# Substitutions in a minibinder against a Selenomonas helix-turn-helix domain protein

The surface this 68-residue minibinder covers belongs to a helix-turn-helix domain protein from Selenomonas. It takes in parts of two helices and nearby loops, mixing hydrophobic side chains, charged groups and exposed backbone.

Target: MPKKQEKDTDELLHELKREENVAHFIEMNEEHLQKMPLHDYLAQLLSQKNRTKSDVIRASGLEATYAYHIFSGDKNPSRAKILALALALGLDLKETSRLLHAAHLPQLYAKKSWDSVLIFALTHKKSVMETNLLLDKLGESPLLG

Starting binder: SLEAIRAFRRKGEKKLAEGVEEIFELARETKDPKRKKRLLRWADEAAREGSHEFRIAVKRMKAEVEAQ

This is the structural model for those sequences.
Amino acid sequence: MPKKQEKDTDELLHELKREENVAHFIEMNEEHLQKMPLHDYLAQLLSQKNRTKSDVIRASGLEATYAYHIFSGDKNPSRAKILALALALGLDLKETSRLLHAAHLPQLYAKKSWDSVLIFALTHKKSVMETNLLLDKLGESPLLG
Amino acid sequence: SLEAIRAFRRKGEKKLAEGVEEIFELARETKDPKRKKRLLRWADEAAREGSHEFRIAVKRMKAEVEAQ
């Protein structure tokens, strides 16, 4: 059982709709609002997954210098680059959704064929290579060009 | 050839070897030079995950496919 239940979006929306003072809402719900920068969440994920930055960057297929700048917070990656990191880290859909939100990028949508391949790949812990092979065989554009 | 890559399935690099083997099969079959170049790049990228011996085997196979 989960130890502590975080307020979901619907609960926050219900509270906000009743609130007469948005500054009060923000103050009361500070711990529930999305405030972690992308690079901080990536660092947290490295720790949680017991992975080194260099190994994840290598597995992602990203250019090393650019990828180190993503981890330092100096660069804002595209959606495809975020998804490459998600696969390299072995993230599930929930973790990937949080990563995309932190990057201000669109969520994966199961009704789009390209996105459905990524959802399948994340769910089955496919590598970047395996995911690109799936995309190629299905006639979809590759993850990183 | 591909037998060198297949041997790594038994050396504890099974998923990596299977994926790279498939890449080289596709690269030999395709008539699209852009797709072939992309496939060979993916083999290189994947090889970085493997042992030194695996990387050598991949480089050798890549050169063989490029010569065809």

Every structure and binding change here is a model's prediction, and none is measured. Each trial alters the template, meaning the best design so far, and substitutions always refer to the binder.

1. Is predicted binding preserved, improved or reduced following L39N/E49D? It is sharply reduced. On binder helix 3, Glu49 rests against the target's Ala59 and hydrogen-bonds to its backbone, whereas the shorter Asp49 forms a salt bridge with the target's Arg58. Position 39 turns polar but still only grazes the target's Asp136. The binder's Ala46 and Arg48 lose contacts while its Leu26 and Trp42 gain some, suggesting a shift that neither substitution can be blamed for alone.

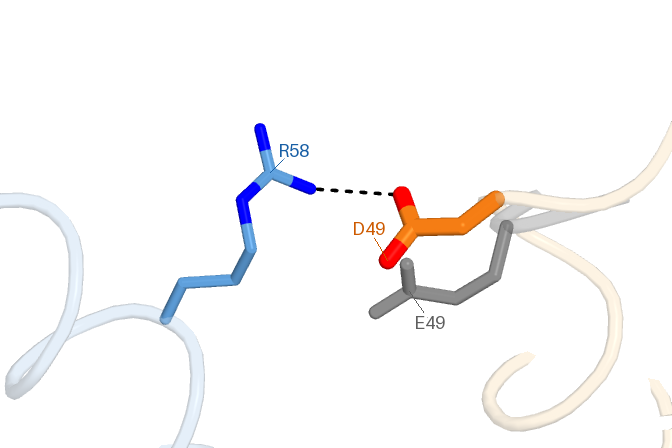
E49D beside the target's Arg58, with the old binder laid onto the new pose, the old side chain gray, the new one orange and target residues blue. In every panel, a dashed line is a polar contact in that particular model; the discussion ignores those that don't recur across predictions.

2. Can I make I56E without losing predicted binding? Yes, it should hold steady. Position 56, on helix 4, makes no lasting contact with the target as isoleucine or glutamate, which probably explains why a charge is tolerated. The template is unchanged.

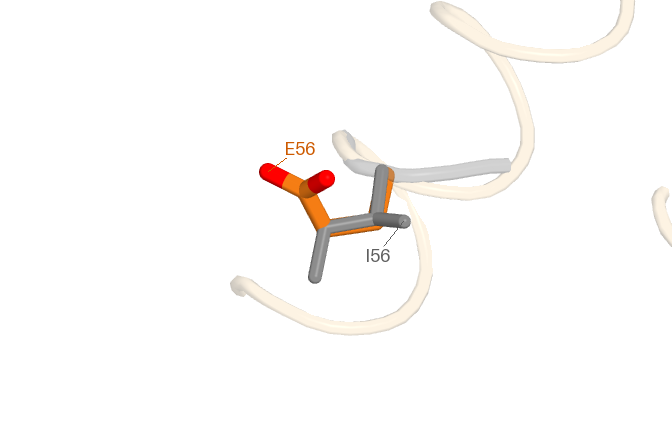
I56E, with no target residue close enough to draw.

3. Would R38K hurt the binder's modelled grip? Yes, it would weaken it. Lysine keeps the positive charge on helix 3 and, like arginine, pairs with the target's Asp136 and lies against Pro142. The contacts do not explain the loss.

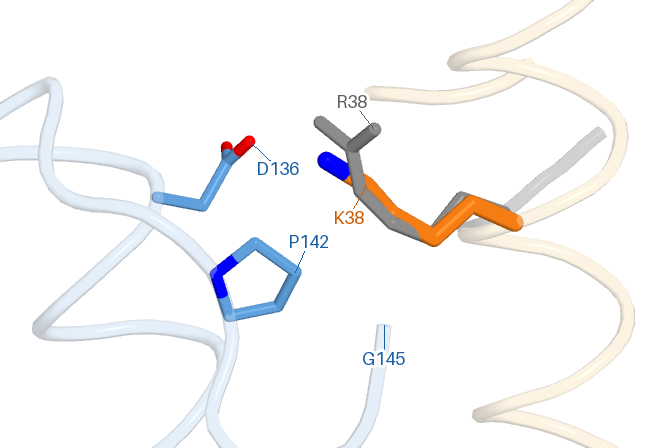
R38K with the target's Asp136, Pro142 and Gly145.

4. What is the impact of E45Q on predicted binding strength? It increases, and this variant becomes the template. Both side chains, on helix 3, merely brush the target's Gly61, so the contacts offer no explanation. A neutral amide, which can donate hydrogen bonds, may suit the nearby loop backbone better than a carboxylate.

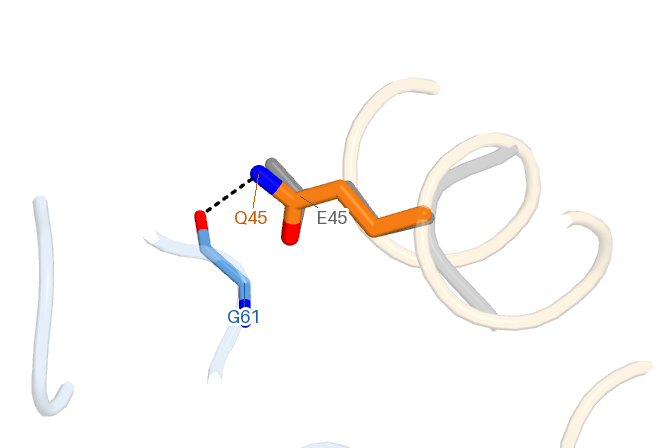
E45Q beside the target's Gly61.

5. Is predicted binding preserved, improved or reduced following E22D/R35Q? It is greatly reduced, and the model cannot place the binder reliably. In the template, Glu22 on helix 2 forms a salt bridge with the target's Lys137, and Arg35 on helix 3 forms one with Asp136. Shortening one partner while neutralizing the other plausibly undermines both pairs.

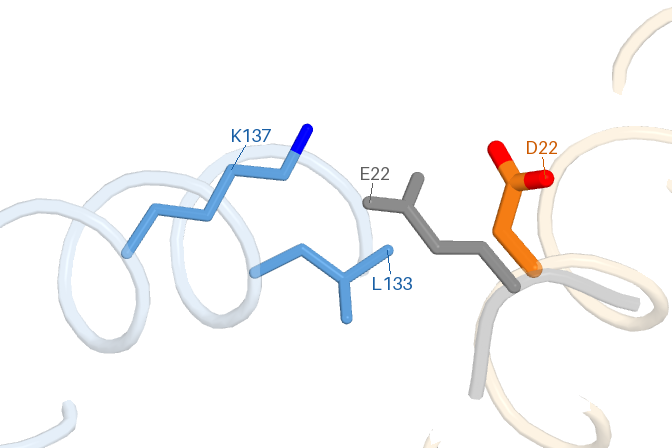
E22D with the target's Leu133 and Lys137.

6. Can I make R38T/E49Q without losing predicted binding? Yes, it should stay about level, and the template stands. Thr38 gives up arginine's contacts with the target's Asp136 and Pro142 and only skims Gly145. Gln49 keeps the target's Ala59 and adds Arg58, while the binder's Ala46 leaves the target's Met129. Either the salt bridge from position 38 is dispensable or Gln49 makes up for it.

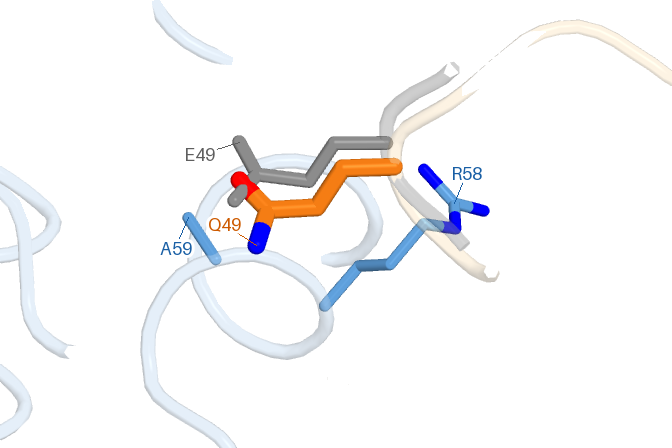
E49Q with the target's Arg58 and Ala59.

7. Would A46N hurt the modelled grip? Yes, it would weaken it. Both residues, on helix 3, touch the target's Met129, but a larger, polar amide is probably a poorer partner for methionine. The binder's Trp42 gains a hydrogen bond to the target's Gly145 backbone, while Arg48 loses the target's Arg58 and Glu49 moves there from Ala59.

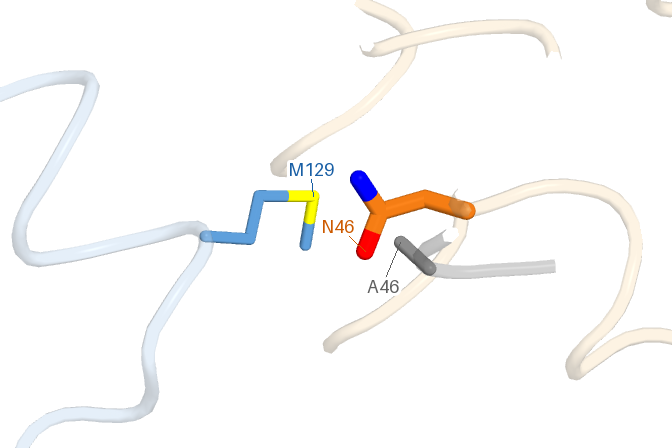
A46N beside the target's Met129.

8. What is the impact of G19A/E22D on predicted binding strength? It decreases. On helix 2, Gly19 lightly touches the target's Met129 and Leu133, and Ala19 only the latter. Asp22 retains the salt bridge to the target's Lys137, and the binder's Leu26 and Trp42 add contacts. The added methyl or the shorter acid may strain the fit, but the contacts show no clear cause.

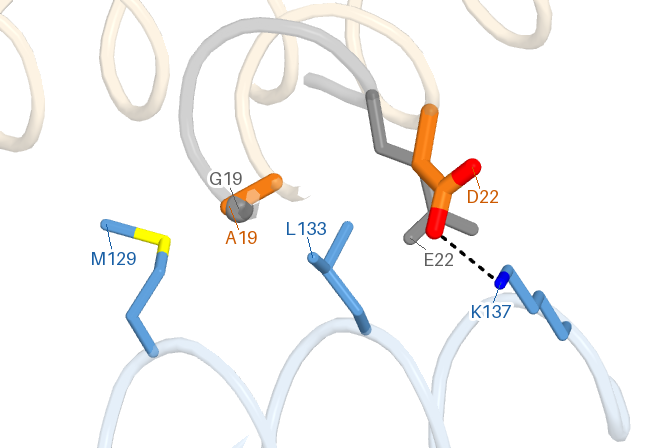
E22D and G19A with the target's Met129, Leu133 and Lys137.

9. Is predicted binding preserved, improved or reduced following R38K, now alongside Gln45? It is reduced. Lys38 keeps the salt bridge to the target's Asp136 but loses arginine's contacts with Pro142 and Gly145. That is an incomplete explanation, since Thr38 gives up even more in trial 6 at no net cost, albeit alongside E49Q.

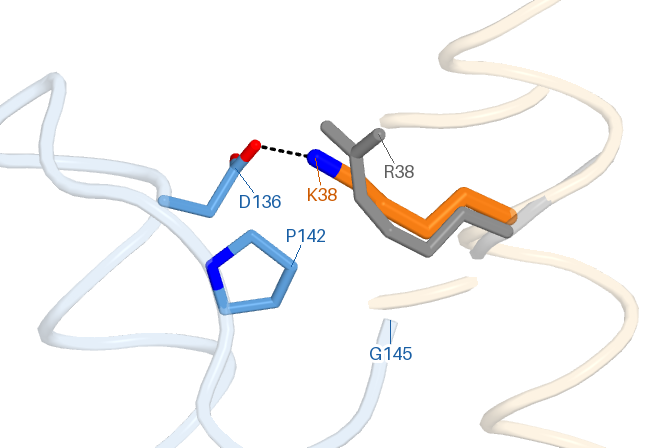
R38K with the target's Asp136, Pro142 and Gly145.

10. Can I make L26F without losing predicted binding? No, it likely drops. Leu26, on helix 2, sits just within reach of the target's Leu133 and Asp136, while Phe26 presses against Leu133 and Lys137. The ring adds contact but may crowd this charged edge.

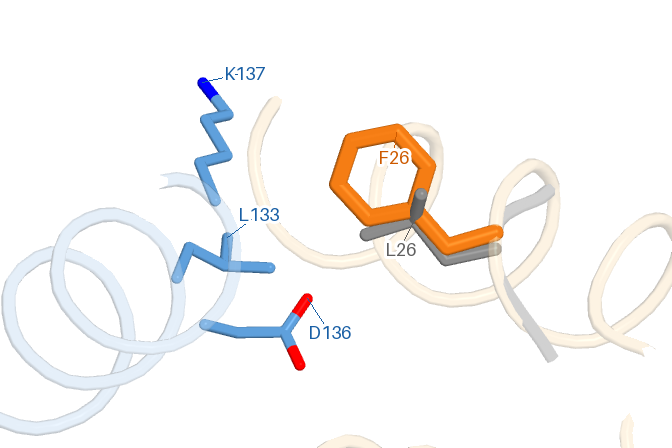
L26F with the target's Leu133, Asp136 and Lys137.

11. Would R35Q/E49S hurt the modelled grip? Yes, it would weaken it. Gln35 replaces a salt bridge to the target's Asp136 with a hydrogen bond, and the binder's Arg38 loses its own bridge to that aspartate. The small Ser49 only grazes the target's Arg58 and Ala59, where glutamate rests on Ala59. Either substitution could be responsible.

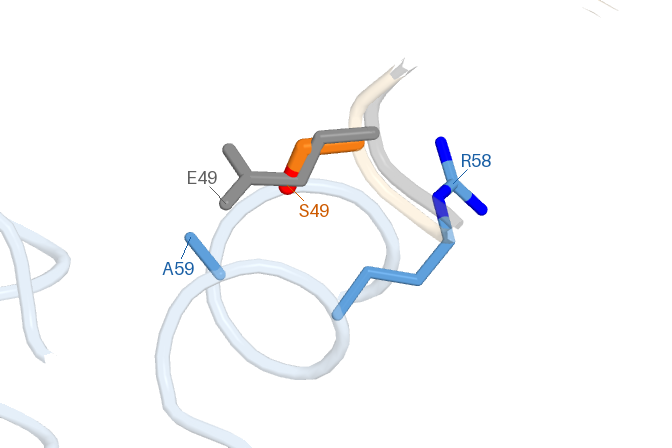
E49S with the target's Arg58 and Ala59.

12. What is the impact of G19R/R35L on predicted binding strength? It falls steeply, leaving no trustworthy binding mode. Arginine adds bulk and charge where Gly19 lies close to the target's hydrophobic Met129 and Leu133, and leucine cannot replace Arg35's salt bridge to the target's Asp136. Both are plausible causes.

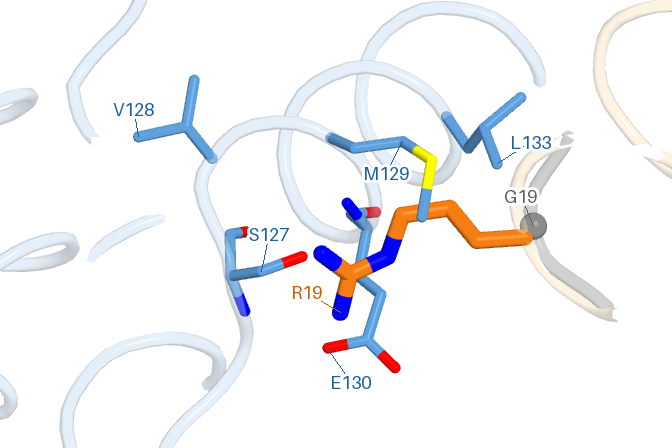
G19R with the target's Ser127, Val128, Met129, Glu130 and Leu133, the variant laid onto the earlier design's pose.

13. Is predicted binding preserved, improved or reduced following K15M? It is reduced. Lys15, on helix 2, lightly touches the target's Lys125, Met129 and Glu130, whereas Met15 settles against Glu130. Losing a positive charge near that acid may cost more than the closer contact returns.

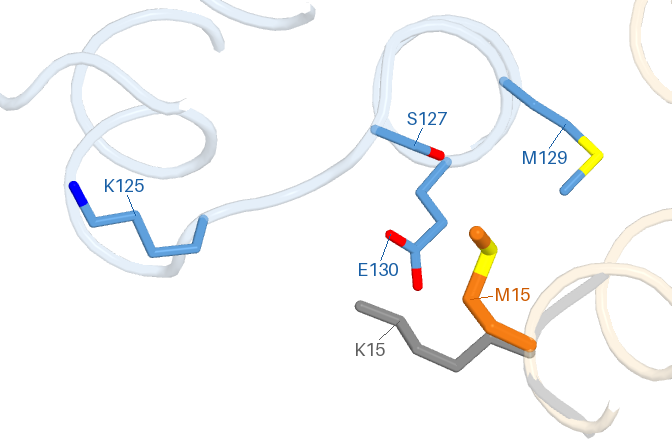
K15M with the target's Lys125, Ser127, Met129 and Glu130.

14. Can I make W42L/M61Y without losing predicted binding? Yes, it should improve, and both substitutions enter the template. On helix 3, Leu42 keeps tryptophan's contacts with the target's Asn132 and Pro142 and trades Asp136 for Leu144. The binder's Leu16, Leu39 and Arg41 now meet the target's Met129, Asp136 and Leu144, respectively, while Ile23 loses its contacts and Arg41 its backbone hydrogen bond. The smaller side chain may let the binder reseat. Binder position 61, on helix 4, has no lasting target contact either way, though its contribution cannot be excluded.

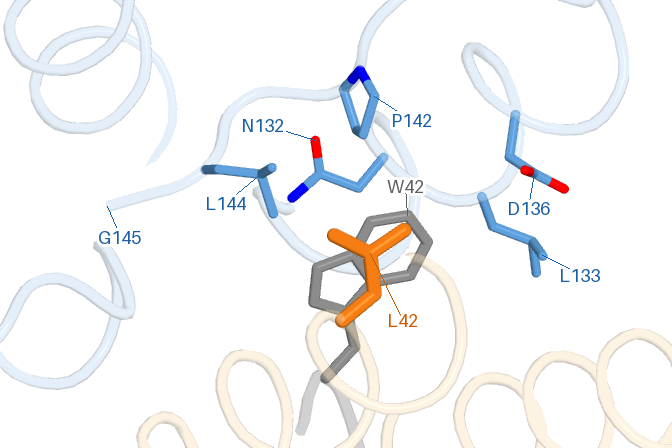
W42L with the target's Asn132, Leu133, Asp136, Pro142, Leu144 and Gly145.

15. Would L16I/E49D hurt the modelled grip? No, it should hold steady, and the template stays. Ile16, on helix 2, loosens leucine's contact with the target's Met129. Asp49 also leaves Met129, losing a backbone hydrogen bond, and lies against the target's Arg58 and Ala59. The binder's Arg38 loses its salt bridge, but Lys15 gains one with the target's Glu130 and Ile23 regains Leu133, which may balance the losses.

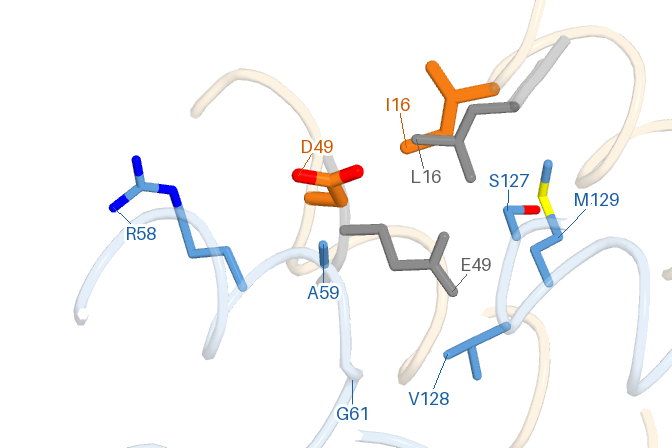
E49D and L16I with the target's Arg58, Ala59, Gly61, Ser127, Val128 and Met129.

16. What is the impact of L42W/Q45L on predicted binding strength? It drops sharply. In this template, Gln45 lies against the target's Gly61 and Leu144 and hydrogen-bonds to the backbone of Leu143 and Gly145. Leucine's side chain cannot make such bonds and only brushes Gly61. Trp42 gains a hydrogen bond to the target's Leu144 backbone, but the contacts that the binder's Leu16, Leu39 and Arg41 acquired in trial 14 vanish. Leu42 and Gln45 may therefore work together.

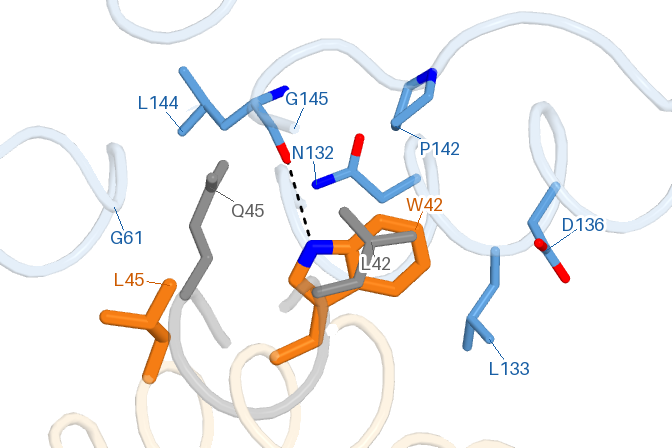
L42W and Q45L with the target's Gly61, Asn132, Leu133, Asp136, Pro142, Leu144 and Gly145.

17. Is predicted binding preserved, improved or reduced following R48E/E49V? It is greatly reduced. Arg48, on helix 3, lies along the target's Gly61, Leu62 and Glu63 and hydrogen-bonds to the Gly61 backbone. Glu48 only skims the target's Arg58, perhaps repelled by Glu63. Val49 loses glutamate's hold on the target's Met129 and only grazes Arg58 and Ala59. The binder's Arg41 and Leu42 also slip off the target's Leu144, so the damage is spread widely.

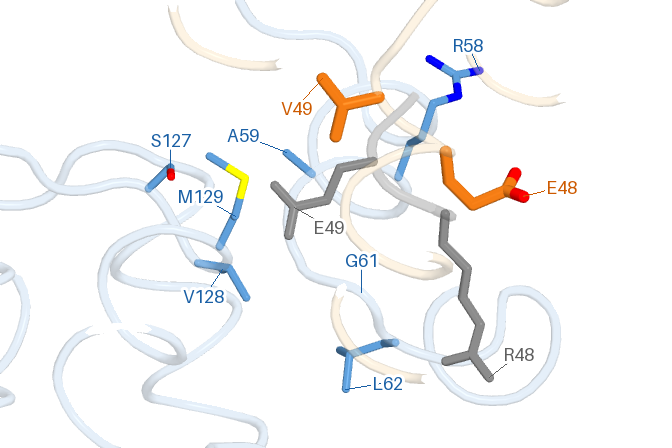
E49V and R48E with the target's Arg58, Ala59, Gly61, Leu62, Ser127, Val128 and Met129.

The best design comes from trial 14 and carries W42L/E45Q/M61Y. Its interface is modelled with confidence, and its predicted binding is far better than the starting binder's.

Final binder: SLEAIRAFRRKGEKKLAEGVEEIFELARETKDPKRKKRLLRLADQAAREGSHEFRIAVKRYKAEVEAQ

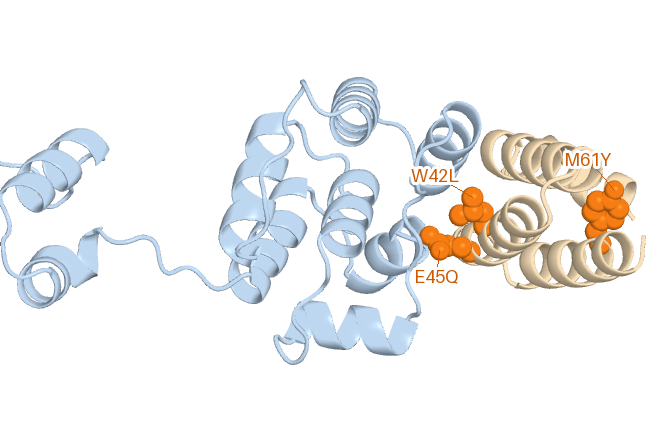
The final complex, with the target pale blue, the binder pale orange and side chains that differ from the start as orange spheres.

The predictions favor an interface carried mainly by binder helix 3. They suggest a medium-sized hydrophobic residue at position 42 against the target's Pro142 and Leu144, glutamine at 45 to bond with the terminal loop's backbone, and arginine at 48 along the Gly61 loop. The target's Met129 is covered by the binder's Leu16, Ala46 and Glu49, although glutamine and aspartate at 49 are each tolerated in one pairing. At the charged edge, the preferred arrangement sets the binder's Arg35 and Arg38 against the target's Asp136, and Glu22 against Lys137.

The clearest choices to avoid, each tested alone, are methionine at binder position 15, phenylalanine at 26, lysine at 38, glutamate at 45 and asparagine at 46. Paired substitutions also caution against enlarging Gly19, shortening Glu22, neutralizing Arg35, placing leucine at 45 or reversing the charge at 48. Extra contacts alone do not ensure better predicted binding.